Q: A loop phenylalanine stands out at this site on a bacterial ABC transporter ATP-binding protein/permease, with a helix of a 75-residue minibinder lying against it.

The target is: MANTRLNDVFSIDHEDKDKLIHLERLPENSIITFENVYFTYSSKYSNVLDNINLSLPLNKNIGIKGDSGVGKSTLAQLLAGFYVPDSGKICINEKNIENINRKDLRKLITYVPQESFIVSGSTKDNLVLGLESVPNEKEFDKVLKDTCLWSFINELPLGLDTYLEENRTNLSGGQKQRIALARVLLSESKVLLLDEATSALDSKTEMRIFDKLLTYSNKTLIMISHNLNLINKCDLIIDLDKK

The starting binder, our first template, is: DERFDRLIEAIMRSGGKEPLGMSVIEEMDDDETVRLFRRLKKEGDQFFLFQALQALREENPERYRRVLKAFLARQ

Structure prediction before any mutation:
Amino acid sequence: MANTRLNDVFSIDHEDKDKLIHLERLPENSIITFENVYFTYSSKYSNVLDNINLSLPLNKNIGIKGDSGVGKSTLAQLLAGFYVPDSGKICINEKNIENINRKDLRKLITYVPQESFIVSGSTKDNLVLGLESVPNEKEFDKVLKDTCLWSFINELPLGLDTYLEENRTNLSGGQKQRIALARVLLSESKVLLLDEATSALDSKTEMRIFDKLLTYSNKTLIMISHNLNLINKCDLIIDLDKK
Amino acid sequence: DERFDRLIEAIMRSGGKEPLGMSVIEEMDDDETVRLFRRLKKEGDQFFLFQALQALREENPERYRRVLKAFLARQ
């Protein structure tokens, strides 16, 4: 019996070379668009996103601002392709993300929520949680330094082998956020979608890490934040309060 | 494994009305749950993986620890 799991996502393995199978094949001027997007989490409530139209060029670092409750996290989750809009469409270079192979979309865009998840396991387990493969040691160490985790980990009794228990780890919210940021920098995704992912950091550490993130020329940063100092350093600023 | 792909597709199309939580995981045994988590990891579905891990931890801590240990073990 033939395998019923179809590789039928959008860019089916036809002879069409326009399919985005690998990140290095994505044109530099690629763009993500929201086209008349409506969405609600519950049919009992009014739409969280109400006729959203946006253009997000992937050759620019993008800051997204807006008041709490305006739908920023919802927009991020739709952008990452975790949910399908109720109507309208979200496209990458005119291809509806609903039609893009899920694994390819996940490799393109990595989403970092505000609330970081830590499991009971080694420190290394937590750093590579959700990654299919672990980068080499040099790349790993660079990311630990860029996220200000290097000294923290080296002070742990067994370093990367130190066991973390979620209920008894004494990890601060900021340390958890830095671990989550390290996860995304260790990934091969091109688009880093940060959803208030530095909100628990002190201002100096937040700015230091953000400045390092901006140096990753092979990645596009899309950042949701209340910190206007960070937002104003982005190449493009989108204000969801103004639509 | 095809059922896992169908499950994730249904969750995505539900628009968050049917999250990947205990109502789904409760119907699986431990081996099925580990296979689901490994599938989510392989596909890069971190958002759903963390939703499921958090739901399991909150509702059944003993099963959470058992399943997590198996999930983290190399094959």
């Amino acid at each position: 019996m033939a395998n019923t799991r179809l590789n039928d996502v959008f860019s089916i393995d036809h002879e069409d070379k326009d399919k985005l199978i690998h990140l290095e094949r994505l044109p530099e001027n690629s763009i993500i668009t929201f086209e008349n997007v409506y969405f609600t989490y519950s049919s009992k409530y009014s739409n969280v996103l109400d006729n959203i139209n946006l253009s997000l060029p992937l050759n620019k670092n993008i800051g997204i601002k807006g008041d709490s409750g305006v739908g920023k996290s919802t927009l991020a989750q739709l952008l990452a392709g975790f949910y399908v809009p109720d109507s309208g469409k979200i496209c990458i270079n005119e291809k509806n993300i609903e039609n893009i192979n899920r694994k390819d979309l996940r490799k393109l865009i990595t989403y970092v929520p505000q609330e970081s998840f830590i499991v009971s396991g080694s420190t290394k387990d937590n750093l590579v949680l959700g990654l299919e493969s672990v980068p080499n040691e040099k790349e790993f160490d660079k990311v630990l330094k860029d996220t200000c985790l290097w000294s923290f980990i080296n002070e742990l009794p067994l370093g990367l082998d130190t066991y973390l228990e979620e209920n008894r780890t004494n990890l601060s919210g900021g340390q958890k956020q830095r671990i989550a940021l390290a996860r995304v920098l260790l990934s091969e995704s091109k688009v880093l979608l940060l959803d208030e992912a530095t909100s628990a950091l002190d201002s100096k550490t937040e700015m230091r890490i953000f400045d390092k993130l901006l140096t990753y020329s092979n990645k596009t940063l899309i950042m949701i934040s209340h910190n206007l100092n960070l937002i104003n350093k982005c190449d493009l600023i989108i204000d969801l309060d103004k639509k | 494994d095809e059922r896992f792909d169908r499950l994730i597709e249904a969750i995505m199309r539900s628009g968050g009305k049917e999250p990947l939580g205990m109502s789904v995981i409760e119907e699986m045994d431990d081996d099925e749950t580990v296979r689901l988590f490994r599938r989510l990891k392989k596909e890069g579905d971190q958002f759903f993986l963390f939703q499921a891990l958090q739901a399991l931890r909150e509702e059944n801590p003993e099963r959470y620890r058992r399943v997590l240990k198996a999930f983290l073990a190399r094959q």

What kind of evidence is there?

A: Every structure and every change in binding here is computed, and none is measured.

Q: What about Phe50→Asn/Gln54→Arg/Arg57→Lys/Phe71→Ile? The first three, in binder helix 4, rest on target Phe117. Both binder phenylalanines reach target Leu129, and Arg57 pairs with target Glu166.

A: The predicted loss is large, and the template stays. This candidate cannot be placed reliably on the target. Putting a polar asparagine against a hydrophobic patch may contribute, but no single replacement can be blamed.

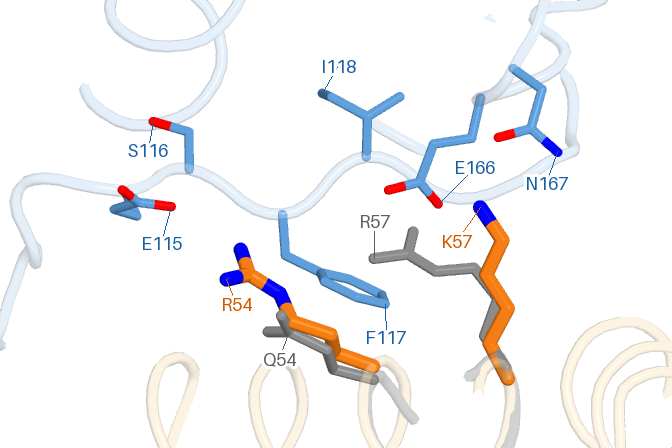
Arg57→Lys and Gln54→Arg are shown near target Phe117 and Glu166, with old side chains gray, new ones orange and target residues blue. The close-ups each come from a single predicted structure, whose polar contacts are dashed; the discussion ignores those that don't recur across predictions.

Q: And Met12→Asp/Lys41→Gln/Phe47→Gln/Phe48→Leu? Met12 and both phenylalanines gather on target Phe82, while Lys41 meets target Gly130.

A: Predicted binding is improved, and all four enter the template. The binder shifts: Asp12 forms a salt bridge with target Arg106, and Leu48 lies against that arginine. Gln41 hydrogen-bonds to the target backbone at Gly130 and Leu131, and Gln47 at Arg106, Ile109 and Tyr111. Matching charges and satisfying exposed backbone probably help, though the credit belongs to the set.

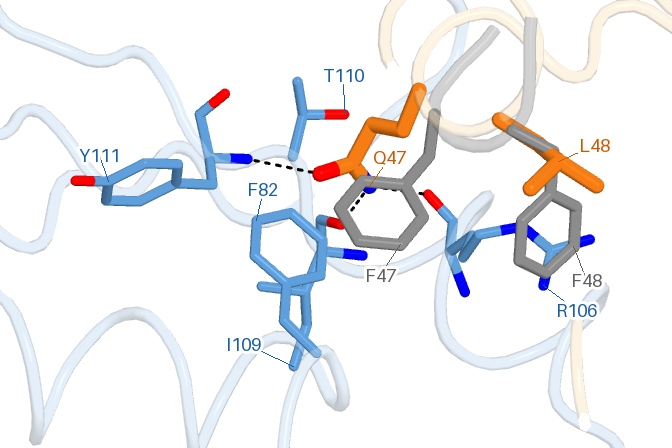
Phe47→Gln and Phe48→Leu appear beside target Phe82, Arg106 and Tyr111.

Q: Binder Gln51, in helix 4, now leans on target Phe82. What does Gln51→Met do?

A: Predicted binding is unchanged, so glutamine stays. Methionine only grazes the ring, which suggests its extra hydrophobicity goes unused.

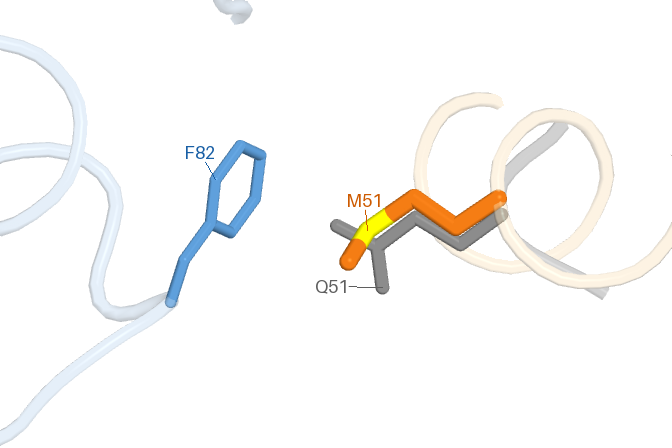
Gln51→Met is drawn with target Phe82.

Q: Binder loop residue Lys17 touches target Phe39 and Tyr41 and pairs with Asp86. How does Lys17→His fare?

A: Predicted affinity is about level, and the template stands. Histidine keeps the aromatic contacts without the salt bridge, while binder Arg6 picks up target Phe10.

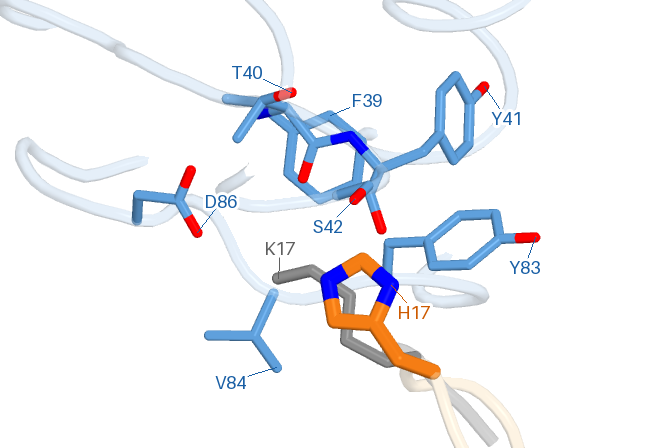
Lys17→His sits near target Phe39, Tyr41 and Asp86.

Q: Consider Gly16→Leu/Gln46→Thr/Gln47→Tyr/Leu49→Trp. Gly16 bonds backbone to backbone with target Phe82, both glutamines bond to target backbone, and Leu49 contacts target Leu129.

A: This is expected to hurt badly, and none of it is kept. No dependable bound arrangement emerges. Added bulk and the removal of two hydrogen-bonding amides are plausible causes, but they cannot be separated.

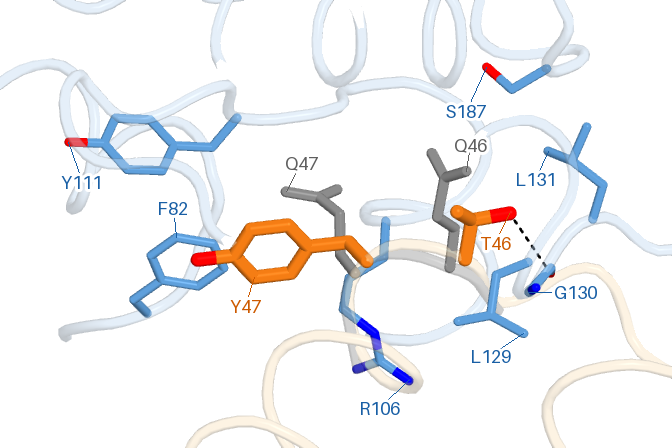
Gln47→Tyr and Gln46→Thr are shown with target Arg106, Tyr111 and Leu129.

Q: What of Gly15→Ala, where the binder loop brushes target Phe82?

A: The prediction is neutral, so glycine remains. Alanine skims target Gly81, Phe82 and Tyr83, probably burying too little surface to matter.

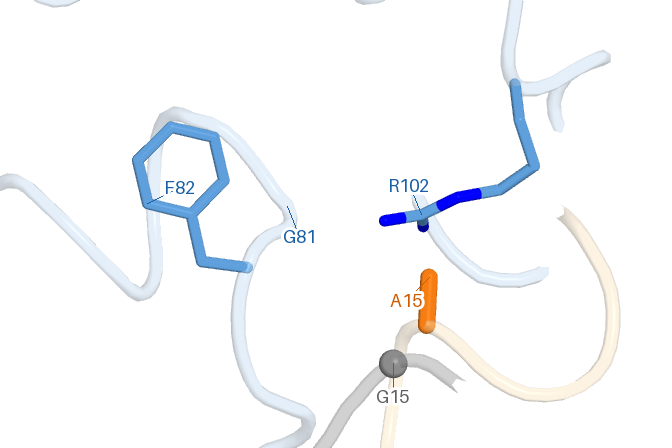
Gly15→Ala appears near target Gly81 and Phe82.

Q: Another binder loop glycine lies lightly against target Lys107, Gly130 and Glu132. What happens with Gly44→Asn?

A: There is no clear predicted gain or loss, and the template holds. Asparagine bonds to the backbone of target Glu132, but binder Gln41 loses its bond to target Gly130 and some packing disappears. These changes may cancel.

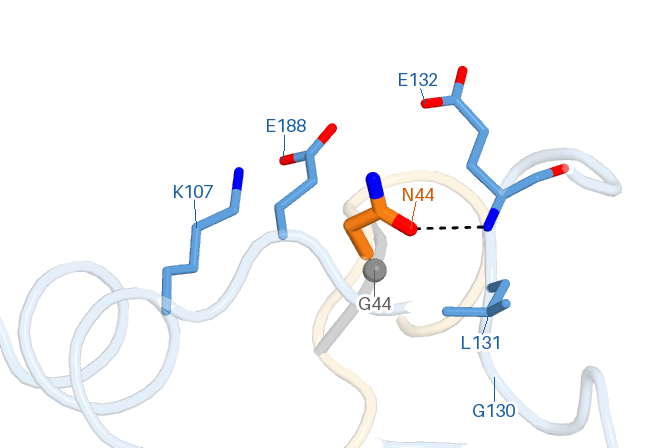
Gly44→Asn is drawn beside target Gly130 and Glu132.

Q: And Phe50→Ile? The ring sits against target Phe117, Leu129 and Arg183.

A: This brings a predicted gain, and Ile50 joins the template. It still meets target Phe117 and Arg183, while binder Gln46 gains packing against that arginine and binder Leu53 reaches target Leu129. A smaller side chain that stays hydrophobic may let helix 4 settle more snugly.

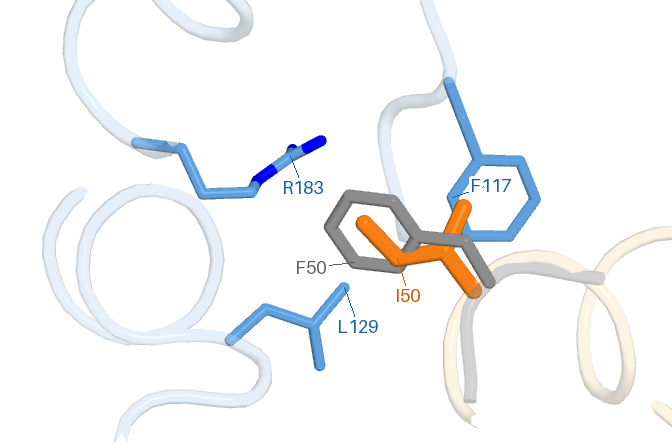
Phe50→Ile faces target Phe117, Leu129 and Arg183.

Q: Glu43, in binder helix 3, forms a salt bridge with target Lys103, and its backbone bonds to target Lys107. What about Glu43→Pro?

A: Predicted binding is reduced, so glutamate stays. Proline makes only glancing contact with those lysines, and new salt bridges from binder Lys42 and Asp45 apparently fail to compensate. It lacks the complementary charge, and its ring may also strain the helix end.

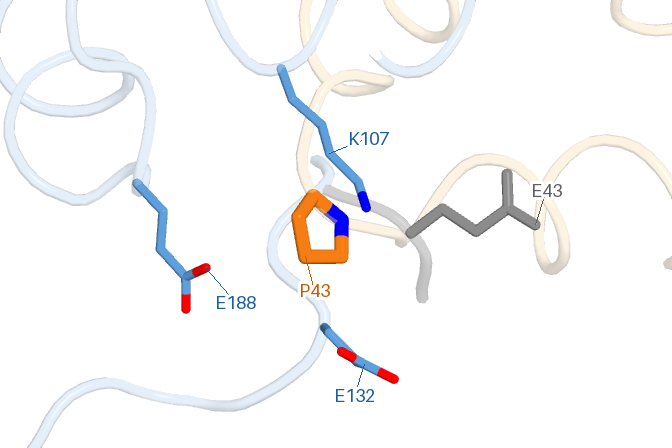
Glu43→Pro is shown near target Lys107, Glu132 and Glu188.

Q: In this template, Gly15 has no consistent target contact. How does Gly15→Ala do here?

A: Again predicted affinity hardly moves, and alanine is not adopted. It merely brushes target Gly81, Phe82 and Val84, while binder Ile50 loses contact with target Arg183.

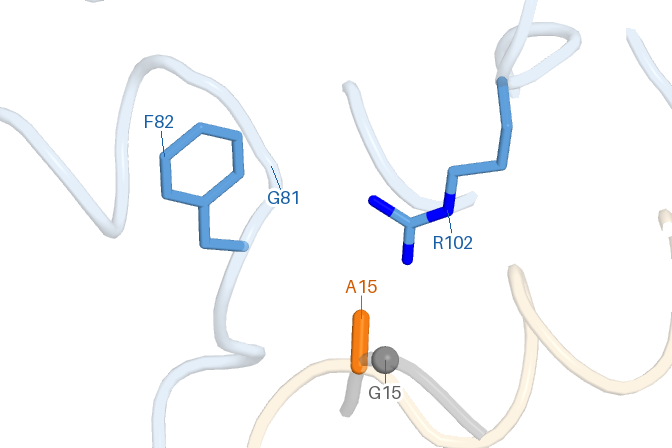
Gly15→Ala lies near target Gly81, Phe82 and Arg102.

Q: And Lys17→His, with the lysine now against target Phe39 and paired with Asp86?

A: Predicted binding is essentially unchanged, leaving lysine in place. Histidine rests on target Tyr83 instead, so the salt bridge seems dispensable.

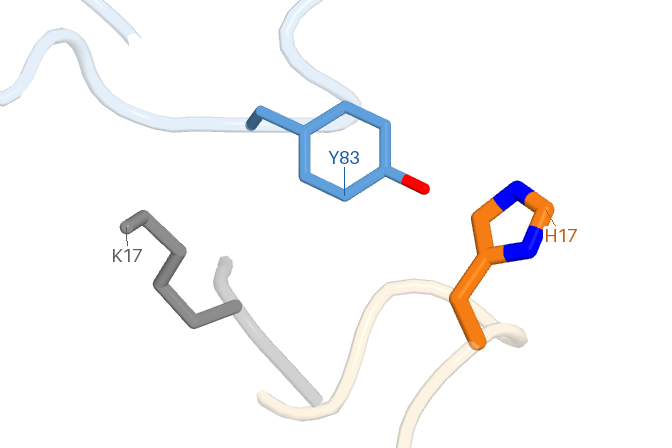
Lys17→His is drawn with target Tyr83.

Q: Gly21, in binder helix 2, makes no lasting contact with the target. What does Gly21→Ile give?

A: Predicted affinity is higher, and this candidate becomes the template. Isoleucine has no steady partner either, but helix 1 rearranges its contacts: binder Ala10 and Arg13 meet target Phe10 and Asp13, while binder Arg3 and Arg6 give up interactions. The contacts do not readily explain the gain. Replacing a flexible glycine might steady the binder's fold.

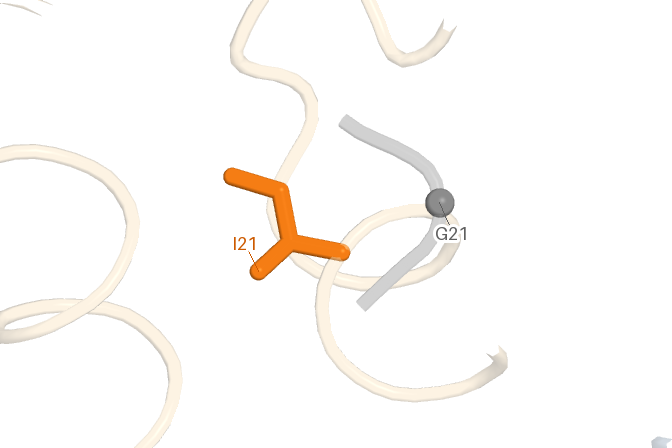
Gly21→Ile is shown with no target residue close enough to draw.

Q: Binder Lys17 now touches only target Tyr83. What does Lys17→His do in this setting?

A: It is expected to make little difference, and lysine is retained. Histidine meets the same tyrosine, which appears to accept either side chain.

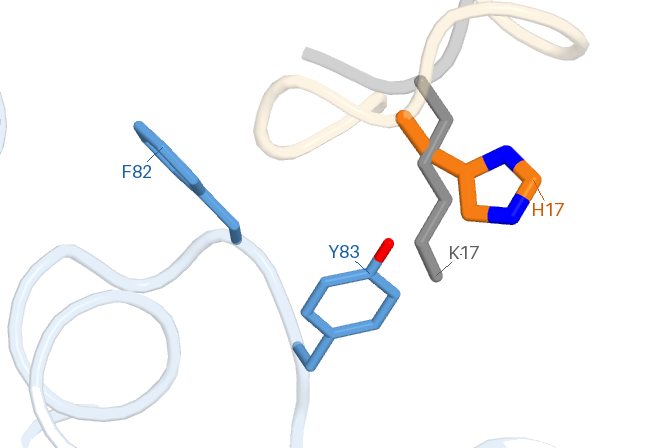
Lys17→His appears beside target Phe82 and Tyr83.

Q: Binder Gln46 hydrogen-bonds to the backbone of target Leu129 and Arg183. What about Gln46→Tyr?

A: The result is a predicted loss, so the template keeps glutamine. Tyrosine contacts target Thr110, Gly130, Arg183 and Val184 but makes neither bond. The added packing probably cannot repay leaving those backbone groups without their partner.

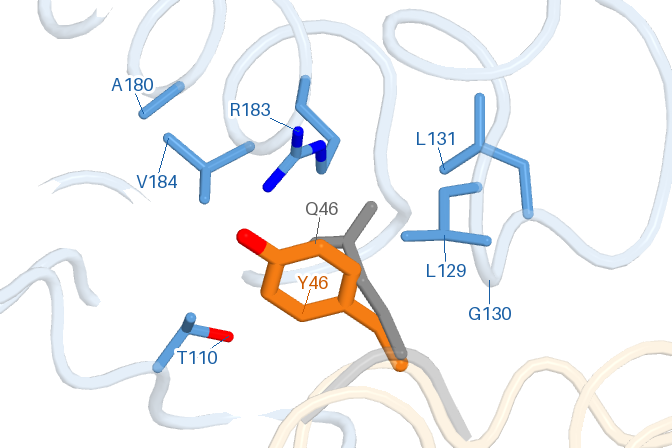
Gln46→Tyr sits among target Thr110, Leu129, Arg183 and Val184.

Q: And Leu48→Tyr, where the leucine lies along target Arg106?

A: Predicted affinity is lower, and leucine stays. Tyrosine still touches that arginine, but binder Asp12 switches its salt bridge to target Arg102, and binder Gln41 loses bonds to target Val128 and Leu131. The larger ring may push these polar partners out of register.

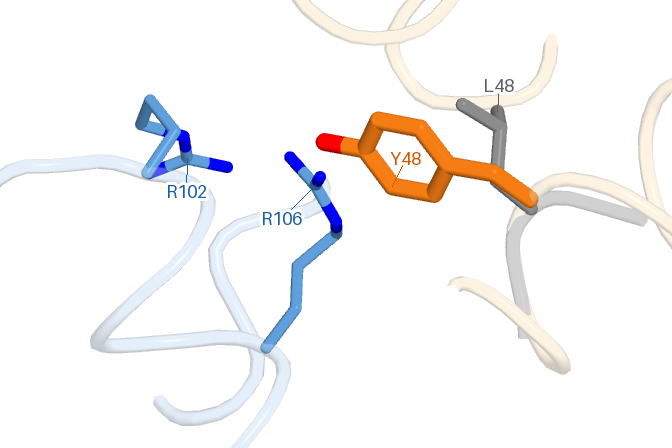
Leu48→Tyr is shown with target Arg102 and Arg106.

Q: Which design comes out best overall?

A: The one carrying Met12→Asp/Gly21→Ile/Lys41→Gln/Phe47→Gln/Phe48→Leu/Phe50→Ile. It shows a large predicted gain over the start, with a confidently modelled interface.

Its sequence is: DERFDRLIEAIDRSGGKEPLIMSVIEEMDDDETVRLFRRLQKEGDQQLLIQALQALREENPERYRRVLKAFLARQ

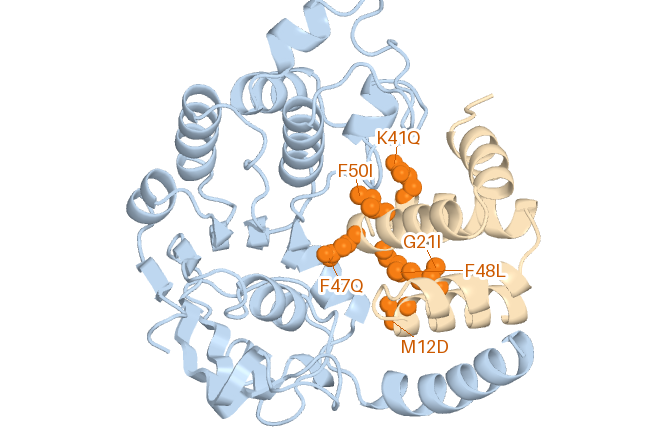
The whole complex shows the target in pale blue and the binder in pale orange, with side chains that differ from the start as orange spheres.

Q: What does this target want from a binder?

A: The predictions favor glutamines at binder positions 41, 46 and 47, whose amides reach the target backbone around Arg106 to Tyr111, Val128 to Leu131, and Arg183. Of these, only Gln46 is tested alone. They also favor acidic residues facing the target's basic patch: binder Glu43 for Lys103, and binder Asp12 and Asp45 for Arg106.

Moderately sized hydrophobic side chains supply the packing. Binder Leu49, Ile50 and Leu53 cover target Phe117 and Leu129, with binder Arg57 pairing with target Glu166 alongside, and binder Leu48 suits target Arg106. Away from the interface, isoleucine is preferred to glycine at binder position 21, while the replacements at 15, 17, 44 and 51 matter little.

The predictions argue against tyrosine at binder position 46 or 48 and proline at 43, and more broadly against trading well-placed hydrogen bonds for aromatic bulk.